Researcher: A phenylalanine sits on a strand of our target, endoribonuclease YbeY from the Parcubacteria group, where an 86-residue minibinder lays a strand of its own alongside.

The target sequence is: MRFQKLKNDILGKNYSLSIAFVDEKKSREINKKYRKKDKATNVLSFALRENFGELVLCKAVIKREIKNQPKNLERNFGNQLRFLVIHGMLHLKGLKHGQKMEKLEKKYLSRTKFLIK

The starting binder is: MTKEEVLEAMRKVYAKYLKFKASGEDVFVFSEEEYDMLEDIVNNVEDYLDDPIPRKFYELLKKRGKLVGYLEVMELVGKAFEEVEN

Predicted starting complex, target first:
């Protein structure tokens, strides 16, 4: 799955982005060390330096969250991953949770509806 | 980890570094296996500073002195190979 165009659109061409997948145990360790939360989480964002950031994603948490949704059988790992990557990039850009972030999430998700075959 | 395992892991990371450097892309995606490999290198390289590649990487890593991302770890491995081979 390619994120180059989304990264350029959201963070700019001069931004370097790392996306790392980790298991639940590692997600929990990172979340505890850097957020003081002793639990695994779906995505963590780290603005490491100017024009450089990292997203840490946990597939197991993401899959569990999809499974626990009561009625949305069409939601899948690919769509949820894309949402979480967009969400994480908006955090790296400096946005906080709220209406502005939700509007931009919707905007960038609609752009990715043209799936790469 | 043995010295040979650390060096082999570092060579695999160097190959990935060269591929991404040549691609011109600036979004790096690390699998769980690749993440573990990078972490294993960081956690074990201090034991093998008799070899120039681990020694240079460790030197570069310590100079950072702050939160280091996995893309940065890969780049420092790459730089260590480049500096030792030059």
């Amino acid at each position: 799955m390619r994120f180059q165009k989304l990264k350029n659109d959201i963070l700019g061409k001069n931004y370097s982005l790392s996306i790392a997948f980790v298991d639940e145990k590692k997600s929990r360790e990172i979340n505890k060390k850097y957020r003081k939360k002793d639990k695994a989480t779906n995505v963590l964002s780290f603005a490491l330096r100017e024009n450089f950031g990292e997203l840490v994603l946990c597939k197991a948490v993401i899959k569990r969250e999809i499974k626990n949704q009561p009625k949305n059988l069409e939601r899948n790992f690919g769509n949820q991953l894309r949402f979480l990557v967009i969400h994480g990039m908006l955090h790296l850009k400096g946005l906080k949770h709220g209406q502005k972030m939700e509007k931009l999430e919707k905007k960038y998700l609609s752009r990715t509806k043209f799936l790469i075959k | 980890m043995t010295k040979e395992e650390v060096l082999e892991a570092m060579r695999k990371v160097y190959a990935k570094y060269l591929k991404f450097k040549a691609s011109g892309e600036d979004v790096f995606v690390f699998s769980e296996e690749e993440y573990d490999m990078l972490e294993d290198i960081v956690n074990n390289v201090e034991d093998y500073l008799d070899d120039p590649i681990p020694r240079k990487f460790y030197e570069l890593l310590k100079k950072r002195g702050k939160l280091v991302g996995y893309l940065e770890v890969m780049e420092l491995v790459g730089k260590a190979f480049e500096e030792v081979e030059n």

Modeller: That is target F21, touched by binder V29, F30 and E32. Every structure and outcome we discuss is a computer prediction, with no laboratory measurement behind it.

Researcher: Binder E25 forms a salt bridge with target R2 and touches Q4, while binder E32 rests against target F21 and V22. With E25→D and E32→D, which way would predicted binding move?

Modeller: Downward, most likely. No reliable bound arrangement emerges. Aspartate keeps the charge but is shorter, so reach may matter at one or both positions.

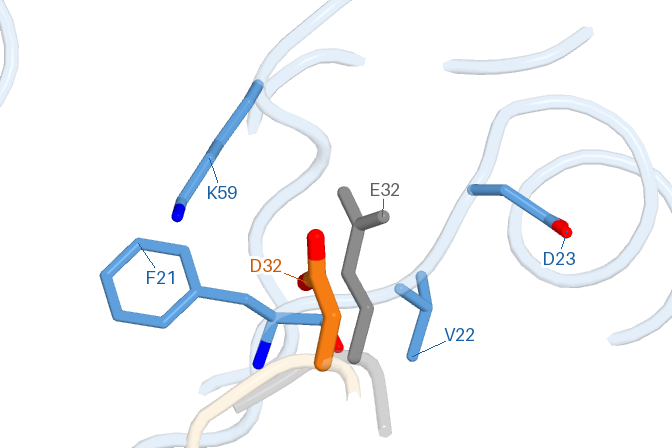
E32→D, with the old side chain gray, the new one orange, and target F21, V22, D23 and K59 blue. Each close-up shows one of several predicted models, with close polar atoms joined by dashes; the description keeps to bonds found in a majority of the models.

Researcher: Binder F28 and F30 pair their backbones with target L17, I19 and F21, and F30 touches target A20. Verdict on F28→Y with F30→Y?

Modeller: Neutral, by prediction. Those contacts persist, probably because backbone pairing is indifferent to the added hydroxyls.

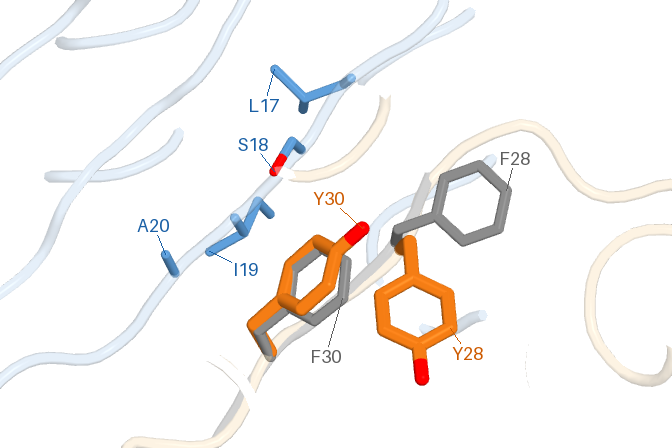
F28→Y and F30→Y beside target L17, S18, I19 and A20.

Researcher: Binder D26 hydrogen-bonds to target Q4 and L17, touches S16 and forms a salt bridge with K7. Binder V27 nestles among target F3, Q4, K7 and L17. Would D26→L with V27→T give a firmer predicted hold?

Modeller: No, about as firm as before. Leucine trades the salt bridge for contact with target N14 and Y15, while threonine loses F3 and K7 but hydrogen-bonds to Q4. The exchanges may cancel.

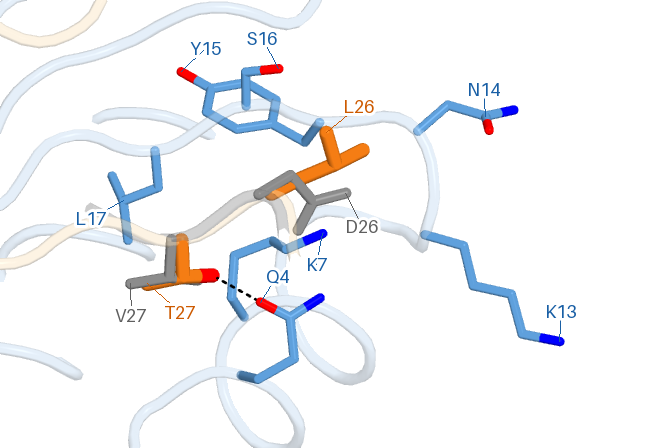
D26→L and V27→T with target Q4, K7, N14, Y15 and L17.

Researcher: Binder E25 pairs with target R2, and binder E72 pairs with target R49 and touches F52. Where would E25→Y with E72→V move binding?

Modeller: Probably nowhere; the prediction stays flat. Tyrosine only grazes target Q4, and valine keeps F52. Both salt bridges go, suggesting that neither contributes much.

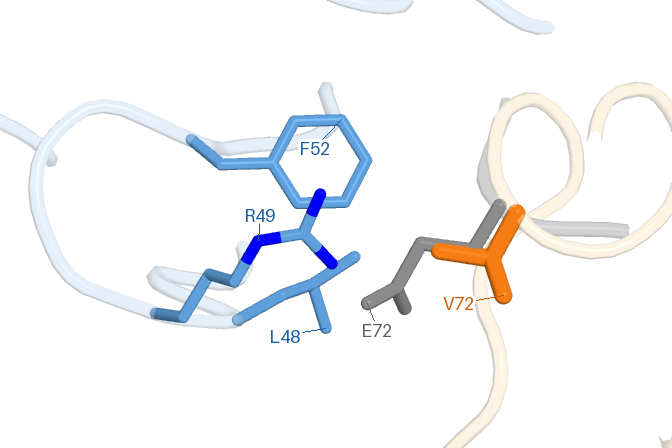
E72→V near target L48, R49 and F52.

Researcher: Binder E32 lies against target F21 and V22, and binder E39 forms a salt bridge with target K26. Your verdict on E32→M with E39→Y?

Modeller: Detrimental, as computed. The binder's placement becomes too uncertain to read contacts from. Its second helix may need one or both of these glutamates.

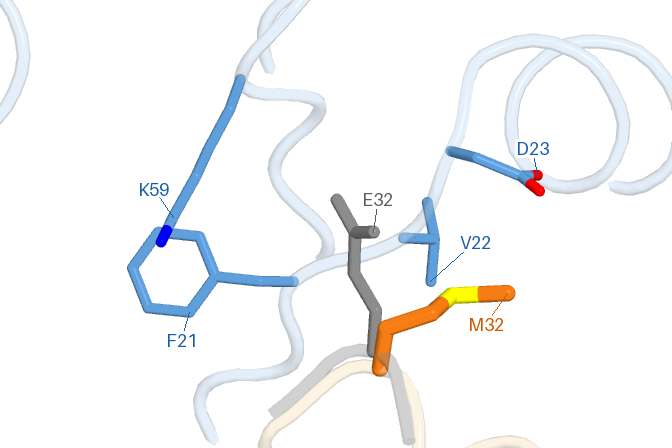
E32→M near target F21, V22, D23 and K59.

Researcher: Binder R64 sits close to another positive charge, target R49. Would R64→E be expected to tighten the hold?

Modeller: No, it stays about the same. Glutamate removes the like-charge pairing but hardly reaches target R49, which binder K66 now touches. The repulsion probably costs little.

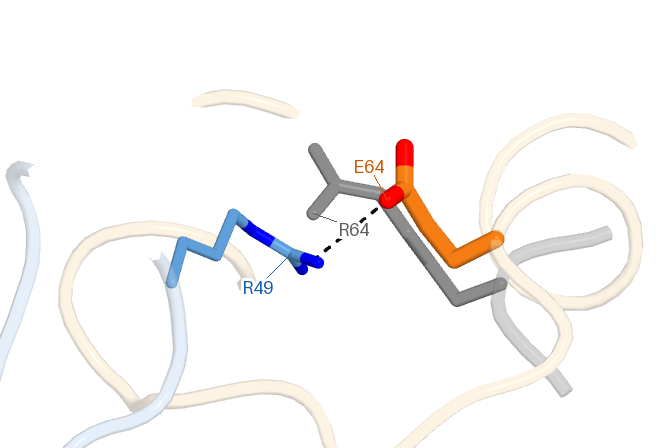
R64→E beside target R49.

Researcher: Binder V27 contacts target F3, Q4, K7 and L17. If the working design acquires V27→I, where does modelled binding go?

Modeller: It most likely stays level. Isoleucine meets the same residues, while binder E25 and D26 lose a salt bridge and a backbone hydrogen bond, respectively. The extra carbon seems to offer no net benefit.

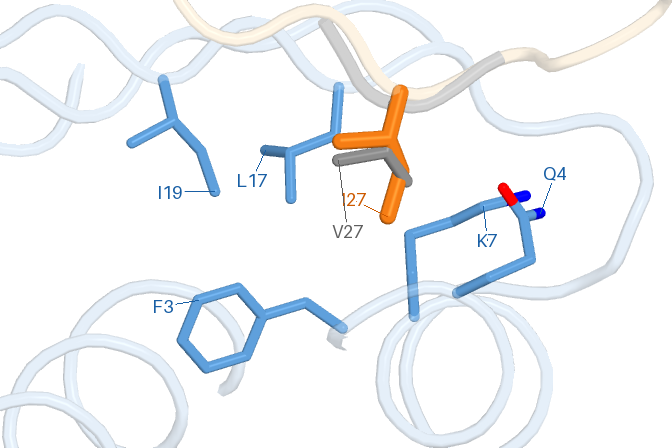
V27→I among target F3, Q4, K7, L17 and I19.

Researcher: The side chain of binder D26 engages target Q4, K7 and S16, and binder S31 just brushes target F21. Verdict on D26→A with S31→A?

Modeller: Predicted neutral. Binder A26 keeps only its backbone bonds, A31 still brushes target F21, and binder E32 loses target F21 and V22. Apparently the aspartate side chain adds little overall.

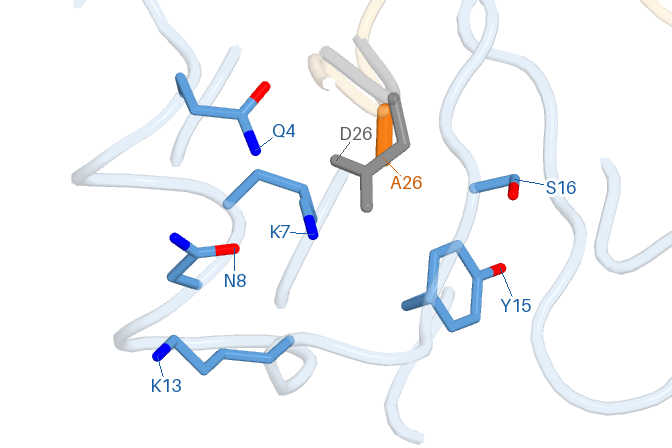
D26→A with target Q4, K7, K13, Y15 and S16.

Researcher: Take binder D26 again, beside target Q4 and K7, and binder F30, lying over target A20. Would D26→Y with F30→Y hold more firmly?

Modeller: No, less firmly, the prediction says, and it offers no trustworthy placement. Since F30→Y is tolerated in an earlier variant, I suspect the bulky ring at 26, though this pair doesn't isolate it.

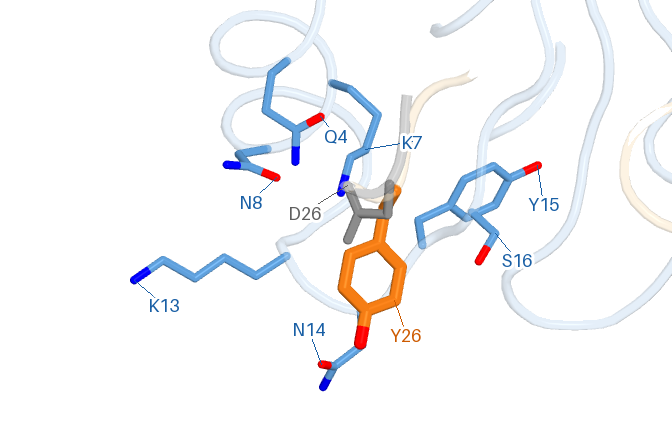
D26→Y with target Q4, K7, N14, Y15 and S16.

Researcher: The working design is still the starting binder, its D26 paired with target K7. Which direction would predicted binding take with D26→N alone?

Modeller: Upward, most likely, and by a lot. This becomes the working design. Asparagine hydrogen-bonds to target Q4 and K7 and adds bonds to the backbone of K13 and Y15. Its amide can donate hydrogen bonds, which aspartate cannot, so it probably satisfies backbone carbonyls in this target loop.

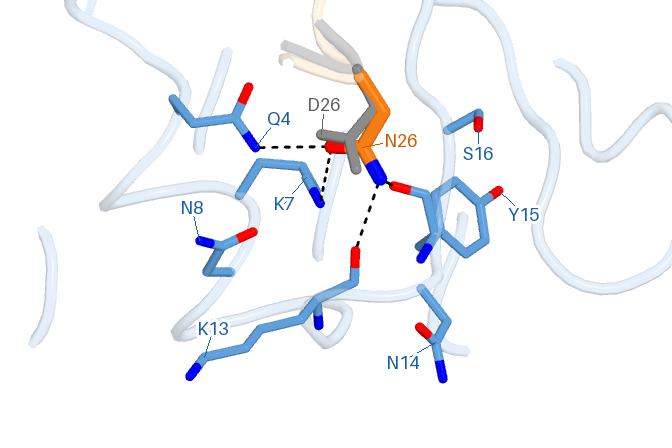
D26→N with target Q4, K7, K13, Y15 and S16.

Researcher: Binder E32 now touches target F21, V22 and D23, and binder Y35 leans on target V22 and K26. Verdict on E32→I with Y35→F?

Modeller: Strongly detrimental, by prediction. The binder sits differently, with isoleucine against target F3, Q4 and L17, and phenylalanine against F3, I19, F21 and L81. Removing the polar groups may let this helix settle on a competing hydrophobic patch.

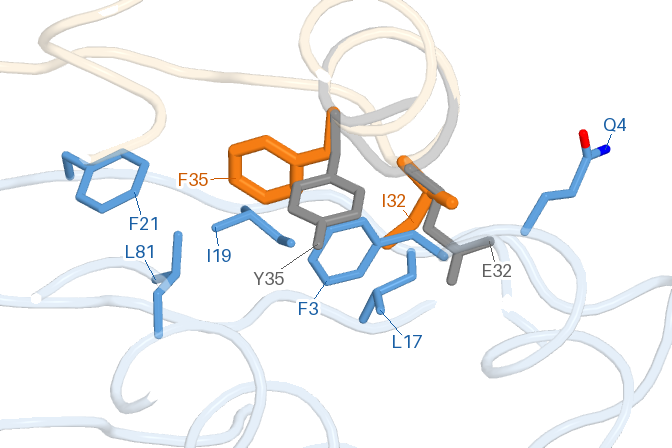
E32→I and Y35→F, with the old binder laid onto the new pose, near target F3, Q4, L17, I19, F21 and L81.

Researcher: Binder V29 touches target I19 and F21, and binder Y35 has target V22 and K26. Would V29→M with Y35→M strengthen the modelled grip?

Modeller: No, it weakens. Binder M29 additionally reaches target F3, but binder M35 touches target A20 in place of V22 and K26. Losing the tyrosine's contacts is a plausible cause, although either mutation could be responsible.

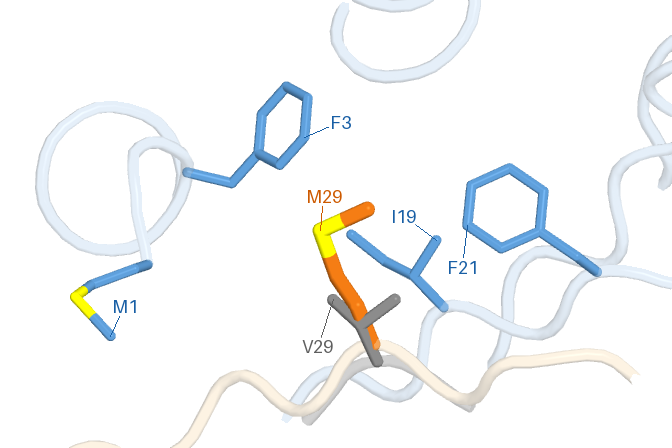
V29→M beside target M1, F3, I19 and F21.

Researcher: Binder V27 sits among target F3, Q4, K7 and L17, while binder F28 makes only backbone bonds, to target L17 and I19. Where would V27→W with F28→A take predicted binding?

Modeller: Most likely upward, and both mutations enter the working design. Tryptophan loses target K7 but keeps the others, hydrogen-bonding to Q4. Alanine preserves the strand pairing. Binder V29 also gains target I116, and binder L67 a backbone bond to target R49. A small resettling may help, but neither mutation can claim it alone.

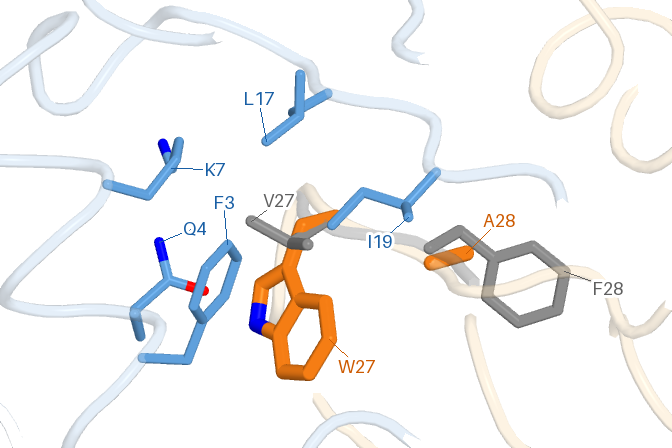
V27→W and F28→A with target F3, Q4, K7, L17 and I19.

Researcher: Binder N26 hydrogen-bonds to target Q4, K7, K13 and Y15. Verdict on N26→L?

Modeller: Detrimental, as modelled. Leucine touches target N14 and Y15 and keeps the backbone bond to L17, but its side chain cannot hydrogen-bond. That would explain why it can stand in for aspartate in the earlier pair yet falls short of asparagine.

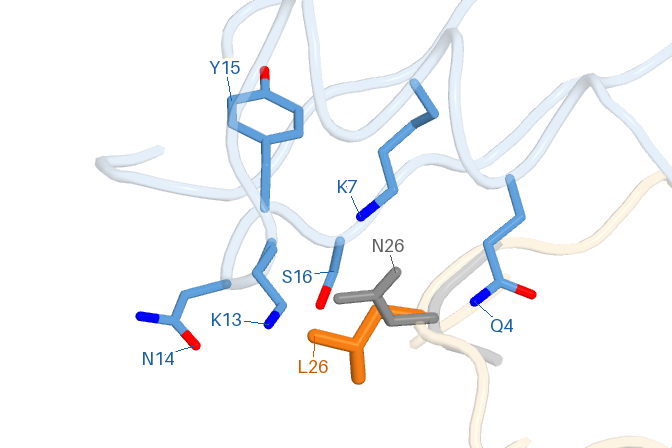
N26→L with target Q4, K7, K13, N14 and Y15.

Researcher: Binder W27 contacts target F3, Q4 and L17, and binder Y70 bonds through its backbone to target E54. Would W27→V with Y70→S hold more firmly?

Modeller: Yes, more firmly in the prediction, so both are carried forward. Valine regains target K7, serine adds a side-chain hydrogen bond to target E54, and binder L71 gains a backbone bond to target S18. The small serine may let its helix sit closer, though its effect isn't separated from valine's.

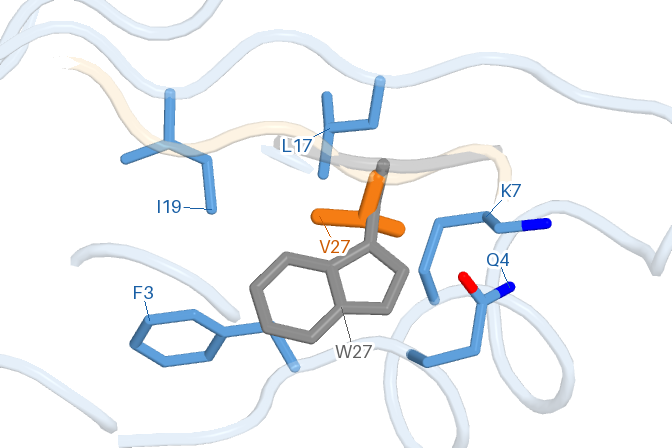
W27→V among target F3, Q4, K7, L17 and I19.

Researcher: Binder A28 pairs with target L17 and I19, and binder R64 remains near target R49. Which way would A28→I with R64→E shift computed binding?

Modeller: Probably neither way. Isoleucine touches target S18, but binder L71 loses its bond there, perhaps an even trade. The glutamate again only skims target R49.

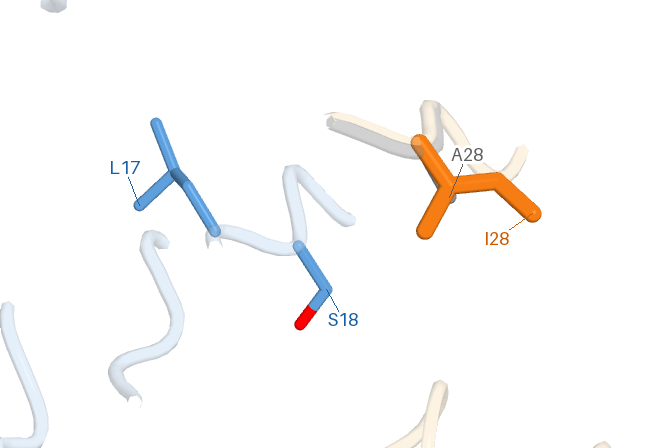
A28→I beside target L17 and S18.

Researcher: Binder V27 is back among target F3, Q4, K7 and L17, and binder F30 pairs with the target strand and covers A20. Verdict on V27→S with F30→R?

Modeller: Predicted to be highly detrimental. Serine bonds to target Q4 and touches L17 but loses F3 and K7, while arginine keeps the phenylalanine's contacts. Binder N26 and L71 each lose a backbone bond. Reduced hydrophobic burial is plausible, but threonine at 27 gives up the same neighbours in a neutral variant, so the contacts don't fully explain the drop.

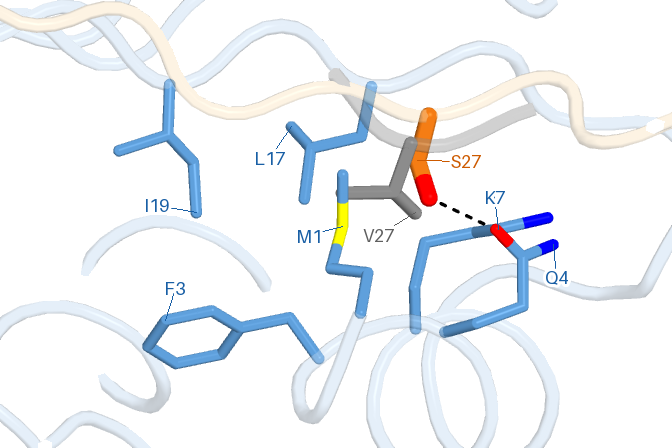
V27→S among target F3, Q4, K7, L17 and I19.

Researcher: Binder L67 rests on target Y34 and L48, with a backbone bond to target R49, which binder R64 also approaches. Would R64→E with L67→G give a firmer predicted hold?

Modeller: No, about as firm as before. Glycine keeps only the backbone bond, and glutamate scarcely meets target R49. The leucine side chain seems dispensable, unless relief of the repulsion masks its loss.

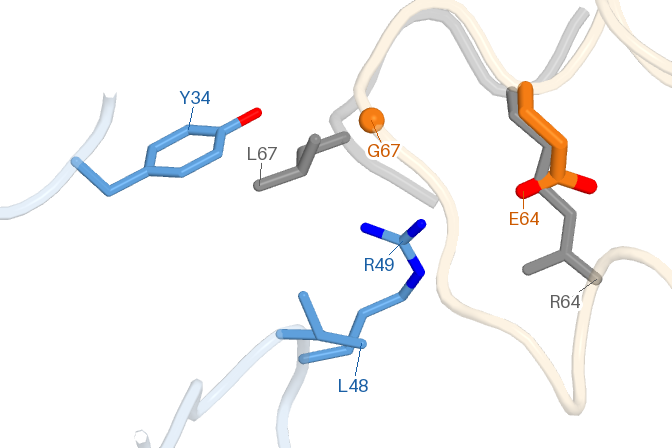
R64→E and L67→G near target Y34, L48 and R49.

Researcher: Which design comes out best overall?

Modeller: The one carrying D26→N, F28→A and Y70→S, predicted to bind far better than the start, with a confidently modelled interface.

Its sequence is: MTKEEVLEAMRKVYAKYLKFKASGENVAVFSEEEYDMLEDIVNNVEDYLDDPIPRKFYELLKKRGKLVGSLEVMELVGKAFEEVEN

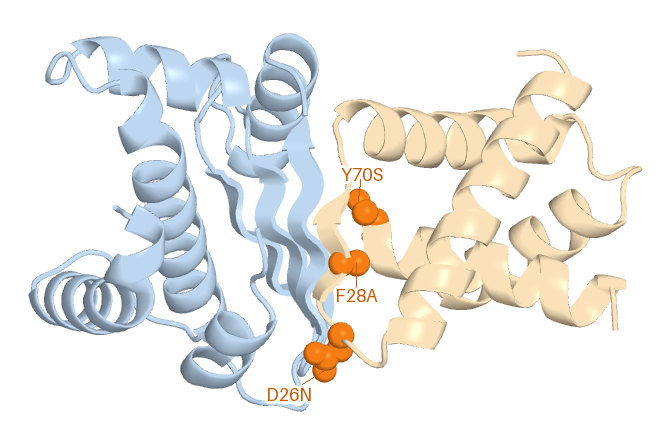
The whole final complex, with the target pale blue, the binder pale orange, and the side chains changed by D26→N, F28→A and Y70→S as orange spheres.

Researcher: So what does this target want from a binder?

Modeller: The predictions favor backbone pairing from binder positions 26, 28 and 30 to target L17, I19 and F21. The clearest side-chain preference is asparagine at 26, bonding to target Q4, K7 and the loop backbone at K13 and Y15. The best designs have a hydrophobic residue at 27, valine at 29 and an aromatic ring at 30, while 28 accepts small or large side chains. They keep binder E32, Y35 and E39 facing the target from F21 to K26, and serine at 70 appears to suit target E54.

They disfavor replacing binder N26 with leucine. On evidence from paired mutations only, they also disfavor tyrosine at 26, serine at 27 combined with arginine at 30, and stripping the polar groups from the second helix. Adjusting charges opposite target R2 or R49 makes little predicted difference.